Interviewer: How does a small helical binder grip a site where oily and aromatic side chains lie among charged ones? Our target is Activator of Hsp90 ATPase homologue 1/2-like C-terminal domain-containing protein.

Its sequence is: MTETFNPDLDLKISRIIKAPRRLVWNAWTDKTSLEQWWVPHPGQCRVDKMELHPGGAFETRYSEDGREFGQHVSGCFLAVDHEQRLIFTDALTAGFRPSAQPFLTAVMTFRDHPDGMEYEAYAMHNNLADRDRHAEMGFFDGWNTVAEQLAQLVEKQAAH

The starting 63-residue minibinder is: SIESRFRDDADEIRGMTETEAVLAILLAIMEEYADHPGAAGFRPFMRKRVRQLRRQVRREGRA

Predicted complex (target, then binder):
């Protein structure tokens, strides 16, 4: 399935990560690895559920200072295409049940590149106002920050 | 887009510089999403931006 980026509703980051595509996929799909990069440092992430199939739970918590953890992602996966694509949403929870406070549907793609791999991630929104609020909150700063953390993690693994 | 949003509420921004208007919009977003889980990871970035905007307002002489 090929979803189409819509600049009226969506926000996107893209970068080259100097590591094999499978290492980036593993950093996403292993709970312990995801906890190391998914939120901006010095914040801390805890992955409570990560059921890697359509309708599987994706539940995480976040703490800015490591003392008090609050809900962060509460949703489900829509697609888990091995080493190619992940889609998750907070518009639905496990088993595709409606959620109370949808914020986004996120699409991550993993493509081979001569210098490693190309990581692309975009957030889909219901309307322009929500897209603009997400940008004003710091989508580009936040998602690029965690993408850099992901890159640092896996590039060290690739370098030995 | 921030400035476009504020033009719909002109009475609320009368007498503001563009920097003051951007600051006011960001503070309103922070309040609107204060308890929203989806915004949790952005709060440090928003607070940093608020500090930067407040410093800029003071530099422009309208603190």
């Amino acid at each position: 399935m090929t979803e189409t980026f819509n600049p009226d509703l969506d926000l996107k980051i893209s970068r080259i990560i100097k590591a094999p595509r499978r290492l980036v996929w593993n950093a996403w799909t292993d709970k312990t690895s995801l906890e190391q990069w998914w939120v901006p440092h010095p914040g801390q992430c805890r992955v409570d559920k990560m059921e890697l199939h359509p309708g599987g739970a994706f539940e995480t918590r976040y703490s800015e200072d490591g003392r008090e953890f609050g809900q962060h992602v509460s949703g489900c996966f829509l697609a888990v295409d091995h080493e190619q694509r992940l889609i998750f949403t907070d518009a639905l929870t496990a088993g595709f049940r409606p959620s109370a406070q949808p914020f986004l549907t996120a699409v991550m793609t993993f493509r081979d590149h001569p210098d490693g791999m190309e990581y692309e991630a975009y957030a889909m929104h219901n309307n322009l106002a929500d897209r603009d609020r997400h940008a004003e909150m710091g989508f580009f700063d936040g998602w690029n920050t965690v993408a850099e953390q992901l890159a640092q993690l896996v590039e060290k693994q690739a370098a030995h | 887009s921030i400035e476009s949003r504020f033009r719909d509420d002109a009475d609320e921004i009368r007498g503001m510089t563009e920097t003051e208007a951007v600051l006011a919009i960001l503070l309103a977003i922070m309040e609107e999403y204060a308890d929203h889980p989806g915004a949790a990871g952005f709060r440090p970035f928003m607070r940093k931006r608020v500090r930067q905007l407040r410093r800029q307002v003071r530099r422009e002489g309208r603190a």

Designer: It has to cover the nonpolar surface while leaving polar groups access to water or a partner. All structures and binding changes here are computed, with none measured at the bench.

Interviewer: What does p.Glu32Ile/p.Pro37Gln do to the starting design, our baseline?

Designer: Computed binding goes down sharply. In the baseline, Glu32 on the binder's second helix forms a salt bridge with target Arg133, and Pro37 on its third rests against target Gln71. The variant cannot be placed reliably, and the swaps' effects cannot be separated.

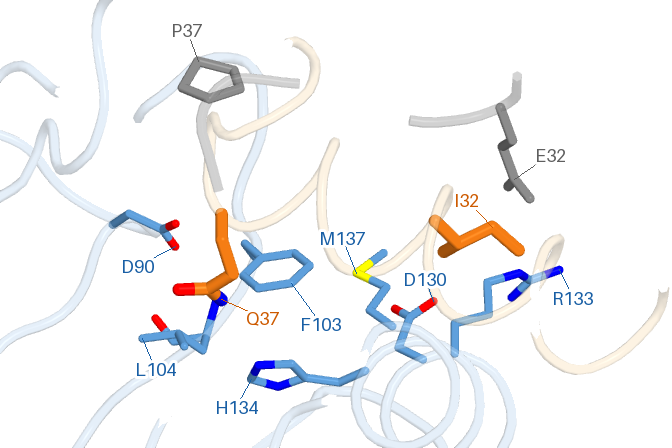
The p.Glu32Ile/p.Pro37Gln swaps, with old side chains gray, new ones orange and target residues, including Phe103, Arg133 and Met137, blue. Throughout, dashed lines are the polar contacts of just the one model drawn; the description keeps to bonds found in a majority of the models.

Interviewer: And p.Arg43Glu, in the third helix?

Designer: It is predicted to bind far more weakly, with no dependable bound structure. Binder Arg43 only grazes target Glu64, but reversing its charge may set two acids against each other.

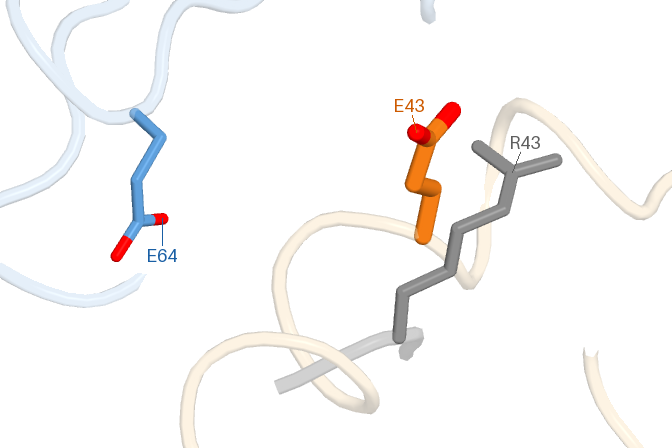
The p.Arg43Glu swap with target Glu64.

Interviewer: What about p.Pro37His?

Designer: That is expected to reduce affinity greatly. Proline lies against target Gln71, while histidine's contacts are uncertain. Proline's ring restricts the backbone at the start of the third helix, so its value may lie in shape as well as contact.

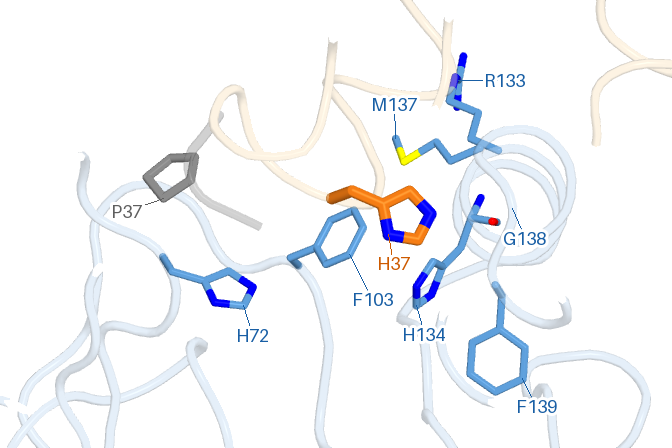
The p.Pro37His swap with target residues including His72, Phe103 and His134.

Interviewer: How does p.His36Asn fare, in the preceding loop?

Designer: It is predicted to diminish binding severely. Binder His36 leans on target Gln101 and Phe103 and hydrogen-bonds to the Gln101 backbone. The variant's placement is unclear, but asparagine can also hydrogen-bond, suggesting that histidine's ring or reach matters.

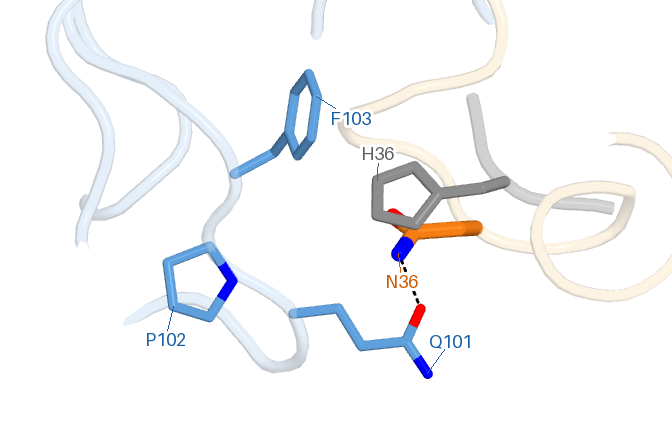
The p.His36Asn swap with target Gln101, Pro102 and Phe103.

Interviewer: What comes of p.Glu32Gln/p.Tyr33Ile?

Designer: Computed binding falls steeply, leaving no trustworthy complex. Glutamine lacks the charge that pairs binder Glu32 with target Arg133. Isoleucine lacks the broad ring that binder Tyr33 lays against target Phe103, Arg133 and Met137. Either loss could be responsible.

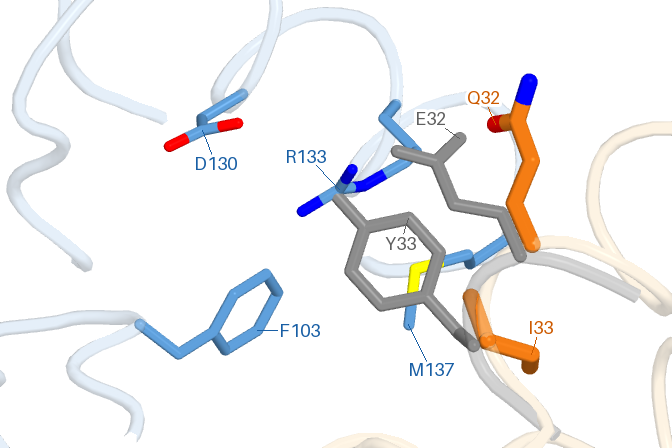
The p.Glu32Gln/p.Tyr33Ile swaps with target Phe103, Asp130, Arg133 and Met137.

Interviewer: And the loop swap p.Asp35Gly?

Designer: Predicted binding is about the same. Aspartate and glycine both just brush target Gln101, so this side chain seems dispensable. Binder Ile29 picks up contact with target Arg133, but the starting design remains the baseline.

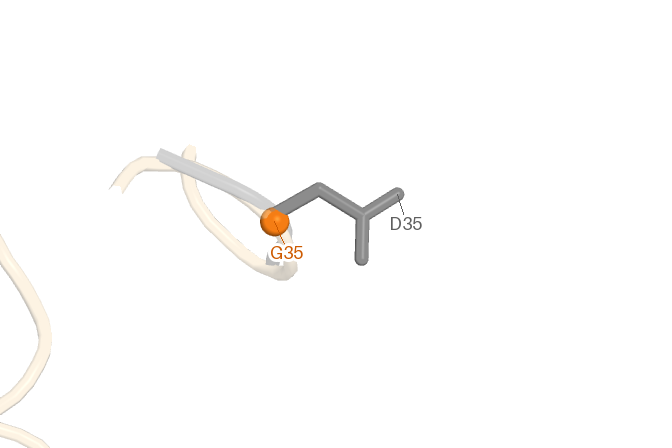
The p.Asp35Gly swap, with no target residue close enough to draw.

Interviewer: What happens with p.Asp9Phe, in the first helix?

Designer: The variant is predicted to bind much more weakly. Binder Asp9 has no consistent target contact, and the variant has no reliable placement, so the contacts don't explain this result.

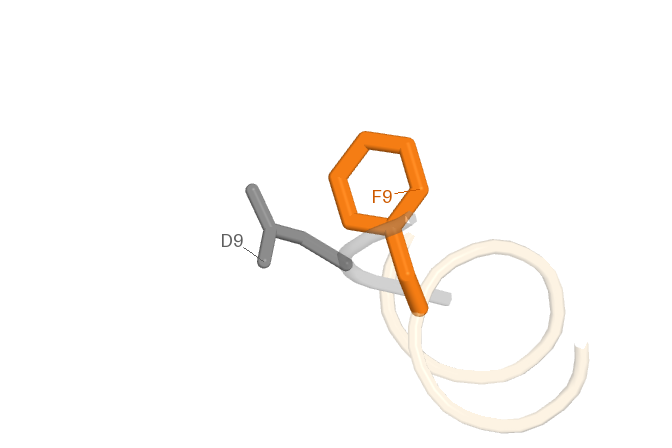
The p.Asp9Phe swap, with no target residue near enough to show.

Interviewer: And p.Phe42Tyr, in the third helix?

Designer: It is predicted to bind more tightly, and becomes the baseline. Both rings nestle among target Phe103, His134, Met137, Gly138, Phe139 and Trp143. Tyrosine adds hydrogen bonds to His134 and Trp143. Burying a hydroxyl usually costs energy because it gives up water, but this pocket appears to repay that with polar partners.

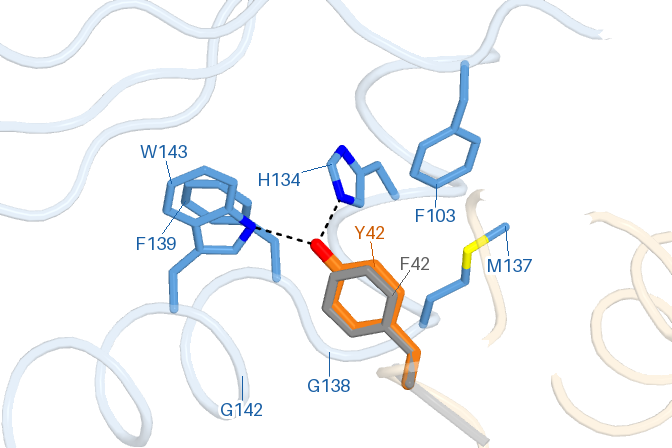
The p.Phe42Tyr swap with target residues including Phe103, His134 and Trp143.

Interviewer: From there, what does p.Ile29Tyr/p.Arg43Pro do?

Designer: Expected affinity drops a long way, and the bound arrangement is uncertain. Binder Ile29, in the second helix, fits against target Arg133, Glu136 and Met137, where tyrosine may be too bulky. Binder Arg43 only skims target Glu64, but proline there could distort the third helix.

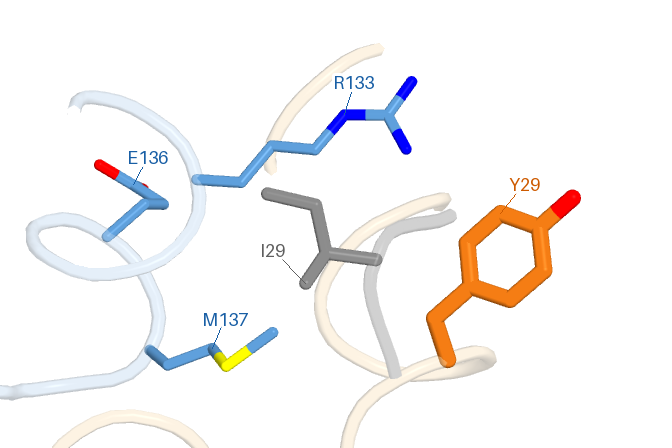
The p.Ile29Tyr swap with target Arg133, Glu136 and Met137.

Interviewer: How about p.Asp8Glu?

Designer: Computed binding holds roughly level, so Asp8 stays. The swap lengthens a first-helix side chain while keeping its charge, and neither version engages the target consistently.

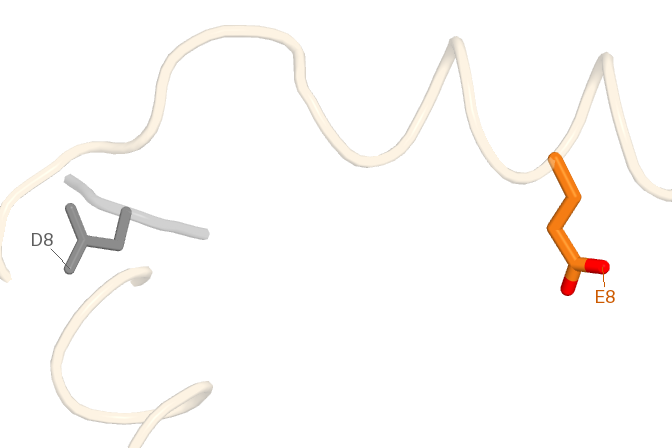
The p.Asp8Glu swap, with no target residue within drawing range.

Interviewer: And p.Ala40Arg, in the third helix?

Designer: Affinity is expected to stay much the same. Alanine hardly reaches target Tyr62, Gln71 and His72, whereas arginine lies against Tyr62 and Gly70 and hydrogen-bonds to the Gln71 backbone. Immobilizing such a flexible side chain may cancel the benefit. The baseline keeps alanine.

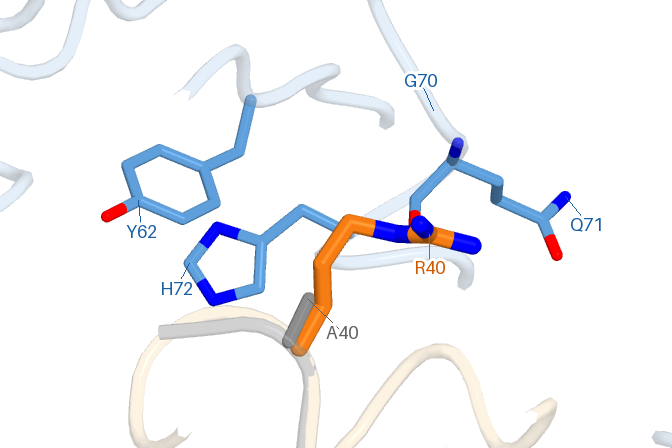
The p.Ala40Arg swap with target Tyr62, Gly70, Gln71 and His72.

Interviewer: What does the round with p.Pro37Ile/p.Tyr42Ile show?

Designer: The pair is predicted to diminish binding drastically. It removes both the proline beside target Gln71 and the ring that hydrogen-bonds to target His134 and Trp143. No credible complex emerges, but isoleucine offers neither proline's backbone constraint nor tyrosine's reach and hydroxyl.

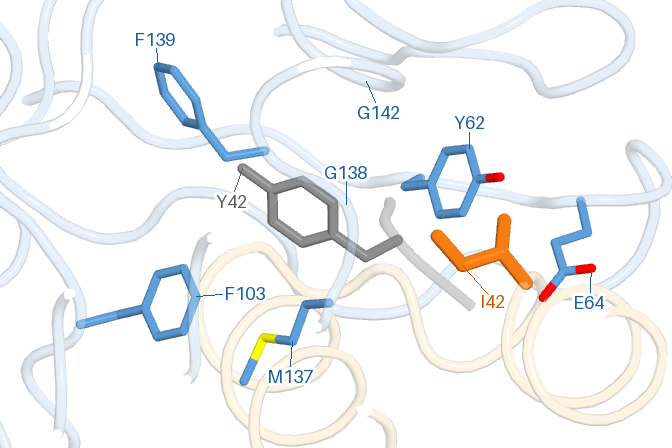
The p.Tyr42Ile swap with target residues including Phe103, Met137 and Phe139.

Interviewer: And p.Arg47Met, further along that helix?

Designer: Predicted binding scarcely moves, and the swap is not kept. Binder Arg47's salt bridge to target Glu64 disappears, but binder Arg43 forms one instead, which probably compensates.

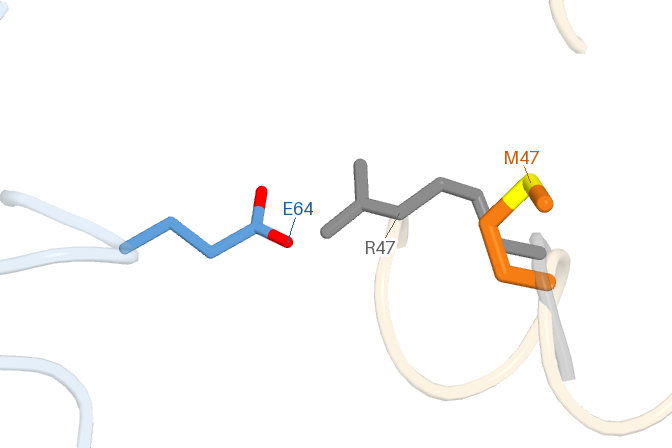
The p.Arg47Met swap with target Glu64.

Interviewer: What about p.Tyr33Leu/p.Arg47Asn?

Designer: That is expected to reduce affinity. Binder Tyr33 covers target Phe103, Arg133 and Met137, while leucine retains only Met137. Asn47 loses target Glu64, though binder Arg43 again steps in, and binder His36 gains a hydrogen bond to the target's Gln101 backbone. Since losing Arg47 is tolerated in the previous round, the missing ring is the likelier cause, although it isn't isolated.

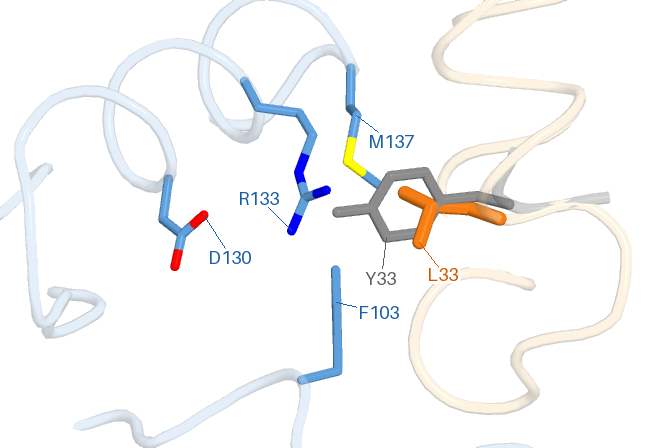
The p.Tyr33Leu swap with target Phe103, Asp130, Arg133 and Met137.

Interviewer: How does p.Arg5Leu/p.Asp9Phe fare?

Designer: It is predicted to boost binding, and both swaps join Tyr42 in the baseline. Neither old residue holds a steady contact, but Leu5 now meets target Asp132 and Glu136, and Phe9 lies against target Arg133. Elsewhere, binder Ser4 hydrogen-bonds to target Asp132, binder Asp8 forms a salt bridge with Arg133, and binder Ala39 reaches target Phe103.

Phe9 alone sharply lowers the starting design's computed binding, so context matters. There, binder Arg5 sits near the similarly charged target Arg133. Removing it may let the first helix settle, though Tyr42 also differs between these backgrounds.

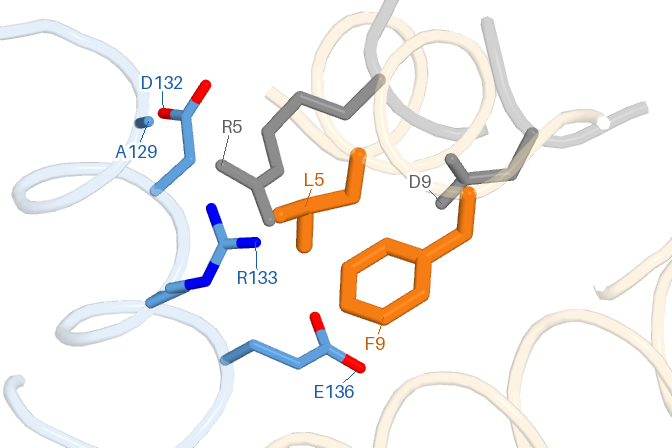
The p.Arg5Leu/p.Asp9Phe swaps with target Ala129, Asp132, Arg133 and Glu136.

Interviewer: And p.Glu32Ile/p.Ala39Gly?

Designer: Computed binding goes down heavily. Ile32 cannot keep the salt bridge to target Arg133, and binder Asp8 and Phe9 lose that arginine too. Gly39 gives up alanine's contact with target Phe103 and merely brushes target Met137. Glycine may also loosen the third helix, so either swap could contribute.

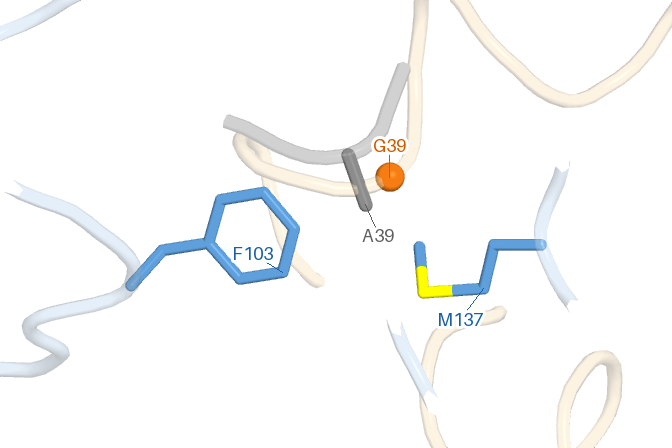
The p.Ala39Gly swap with target Phe103 and Met137.

Interviewer: What follows from p.Tyr33Ala/p.Tyr42Ile?

Designer: This variant is predicted to bind far more weakly, and its position on the target is unresolved. Both binder tyrosines touch target Phe103 and Met137, and Tyr42 supplies the pocket's hydrogen bonds. Smaller replacements probably leave that patch poorly covered.

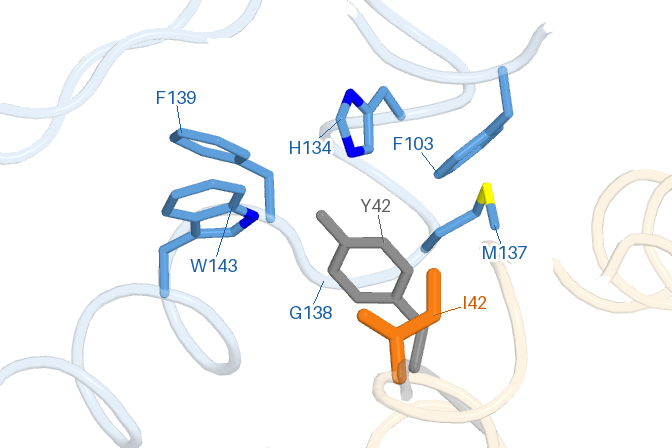
The p.Tyr42Ile swap with target residues including His134, Met137 and Trp143.

Interviewer: How about p.Ile2Val/p.Phe9Asp?

Designer: Expected affinity falls. Binder position 2 only grazes target Glu136 either way, while Asp9 loses phenylalanine's contact with target Arg133. Binder Leu5, Asp8 and Ala39 also let go of target Glu136, Arg133 and Phe103, respectively. This suggests Phe9 helps seat the helix in this background, though valine may play a part.

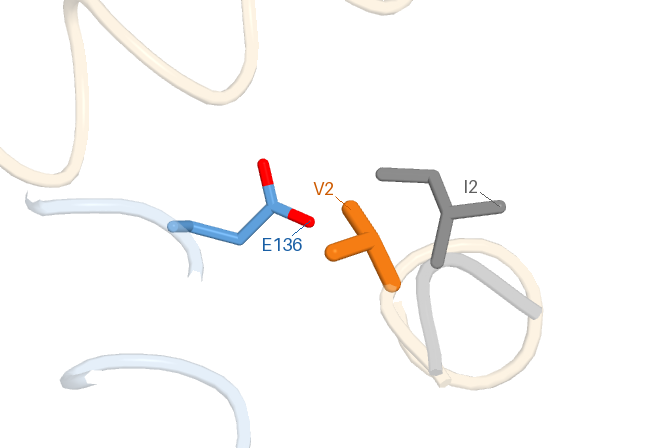
The p.Ile2Val swap with target Glu136.

Interviewer: And p.Pro37Trp?

Designer: It is predicted to diminish binding greatly. A bulky ring replaces the compact proline beside target Gln71, and the new contacts can't be read reliably. Glutamine, histidine and isoleucine here accompany similar losses, consistent with a need for proline's geometry.

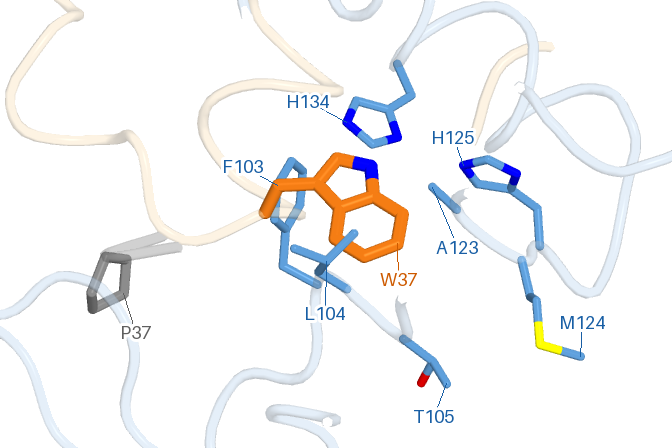
The p.Pro37Trp swap with target residues including Phe103, His125 and His134.

Interviewer: Which design comes out best overall?

Designer: The one carrying p.Arg5Leu/p.Asp9Phe/p.Phe42Tyr. It is predicted to bind far more tightly than the start, with a confidently modelled interface.

Its sequence is: SIESLFRDFADEIRGMTETEAVLAILLAIMEEYADHPGAAGYRPFMRKRVRQLRRQVRREGRA

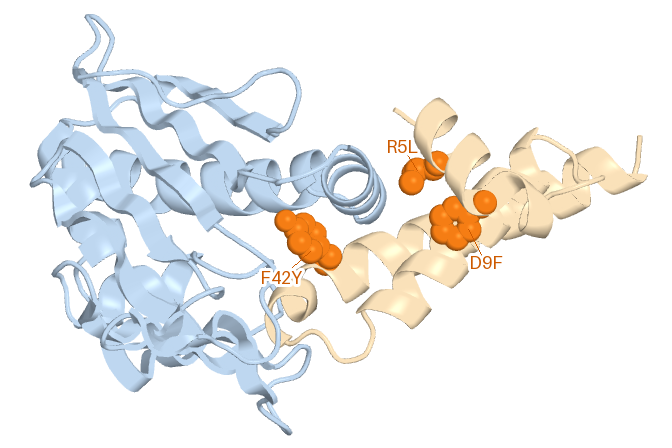
The whole final complex, with the target pale blue, the binder pale orange and side chains that differ from the start as orange spheres.

Interviewer: So what does this target want from a binder?

Designer: The predictions favor aromatic coverage around target Phe103 and Met137. That means tyrosine at binder position 42, hydrogen-bonding to target His134 and Trp143, and probably a ring at 33. Binder Ile29, Ala39 and Met46 add nonpolar contact there, and Phe45 covers target Pro40 and Gly142, though none of those four is tested alone. Binder His36 and Pro37 are best kept where the loop enters the third helix.

At the charged rim, the models favor acidic binder Glu32 and Asp8 around target Arg133, with Leu5 and Phe9 together on the first helix. Near target Glu64 they favor a positive charge, which binder Arg47 or Arg43 can apparently supply.

They argue against an acid at binder position 43, smaller replacements for the central tyrosines, and installing Phe9 without its supporting swaps. Extra peripheral contacts, such as those of binder Arg40, need not raise predicted affinity.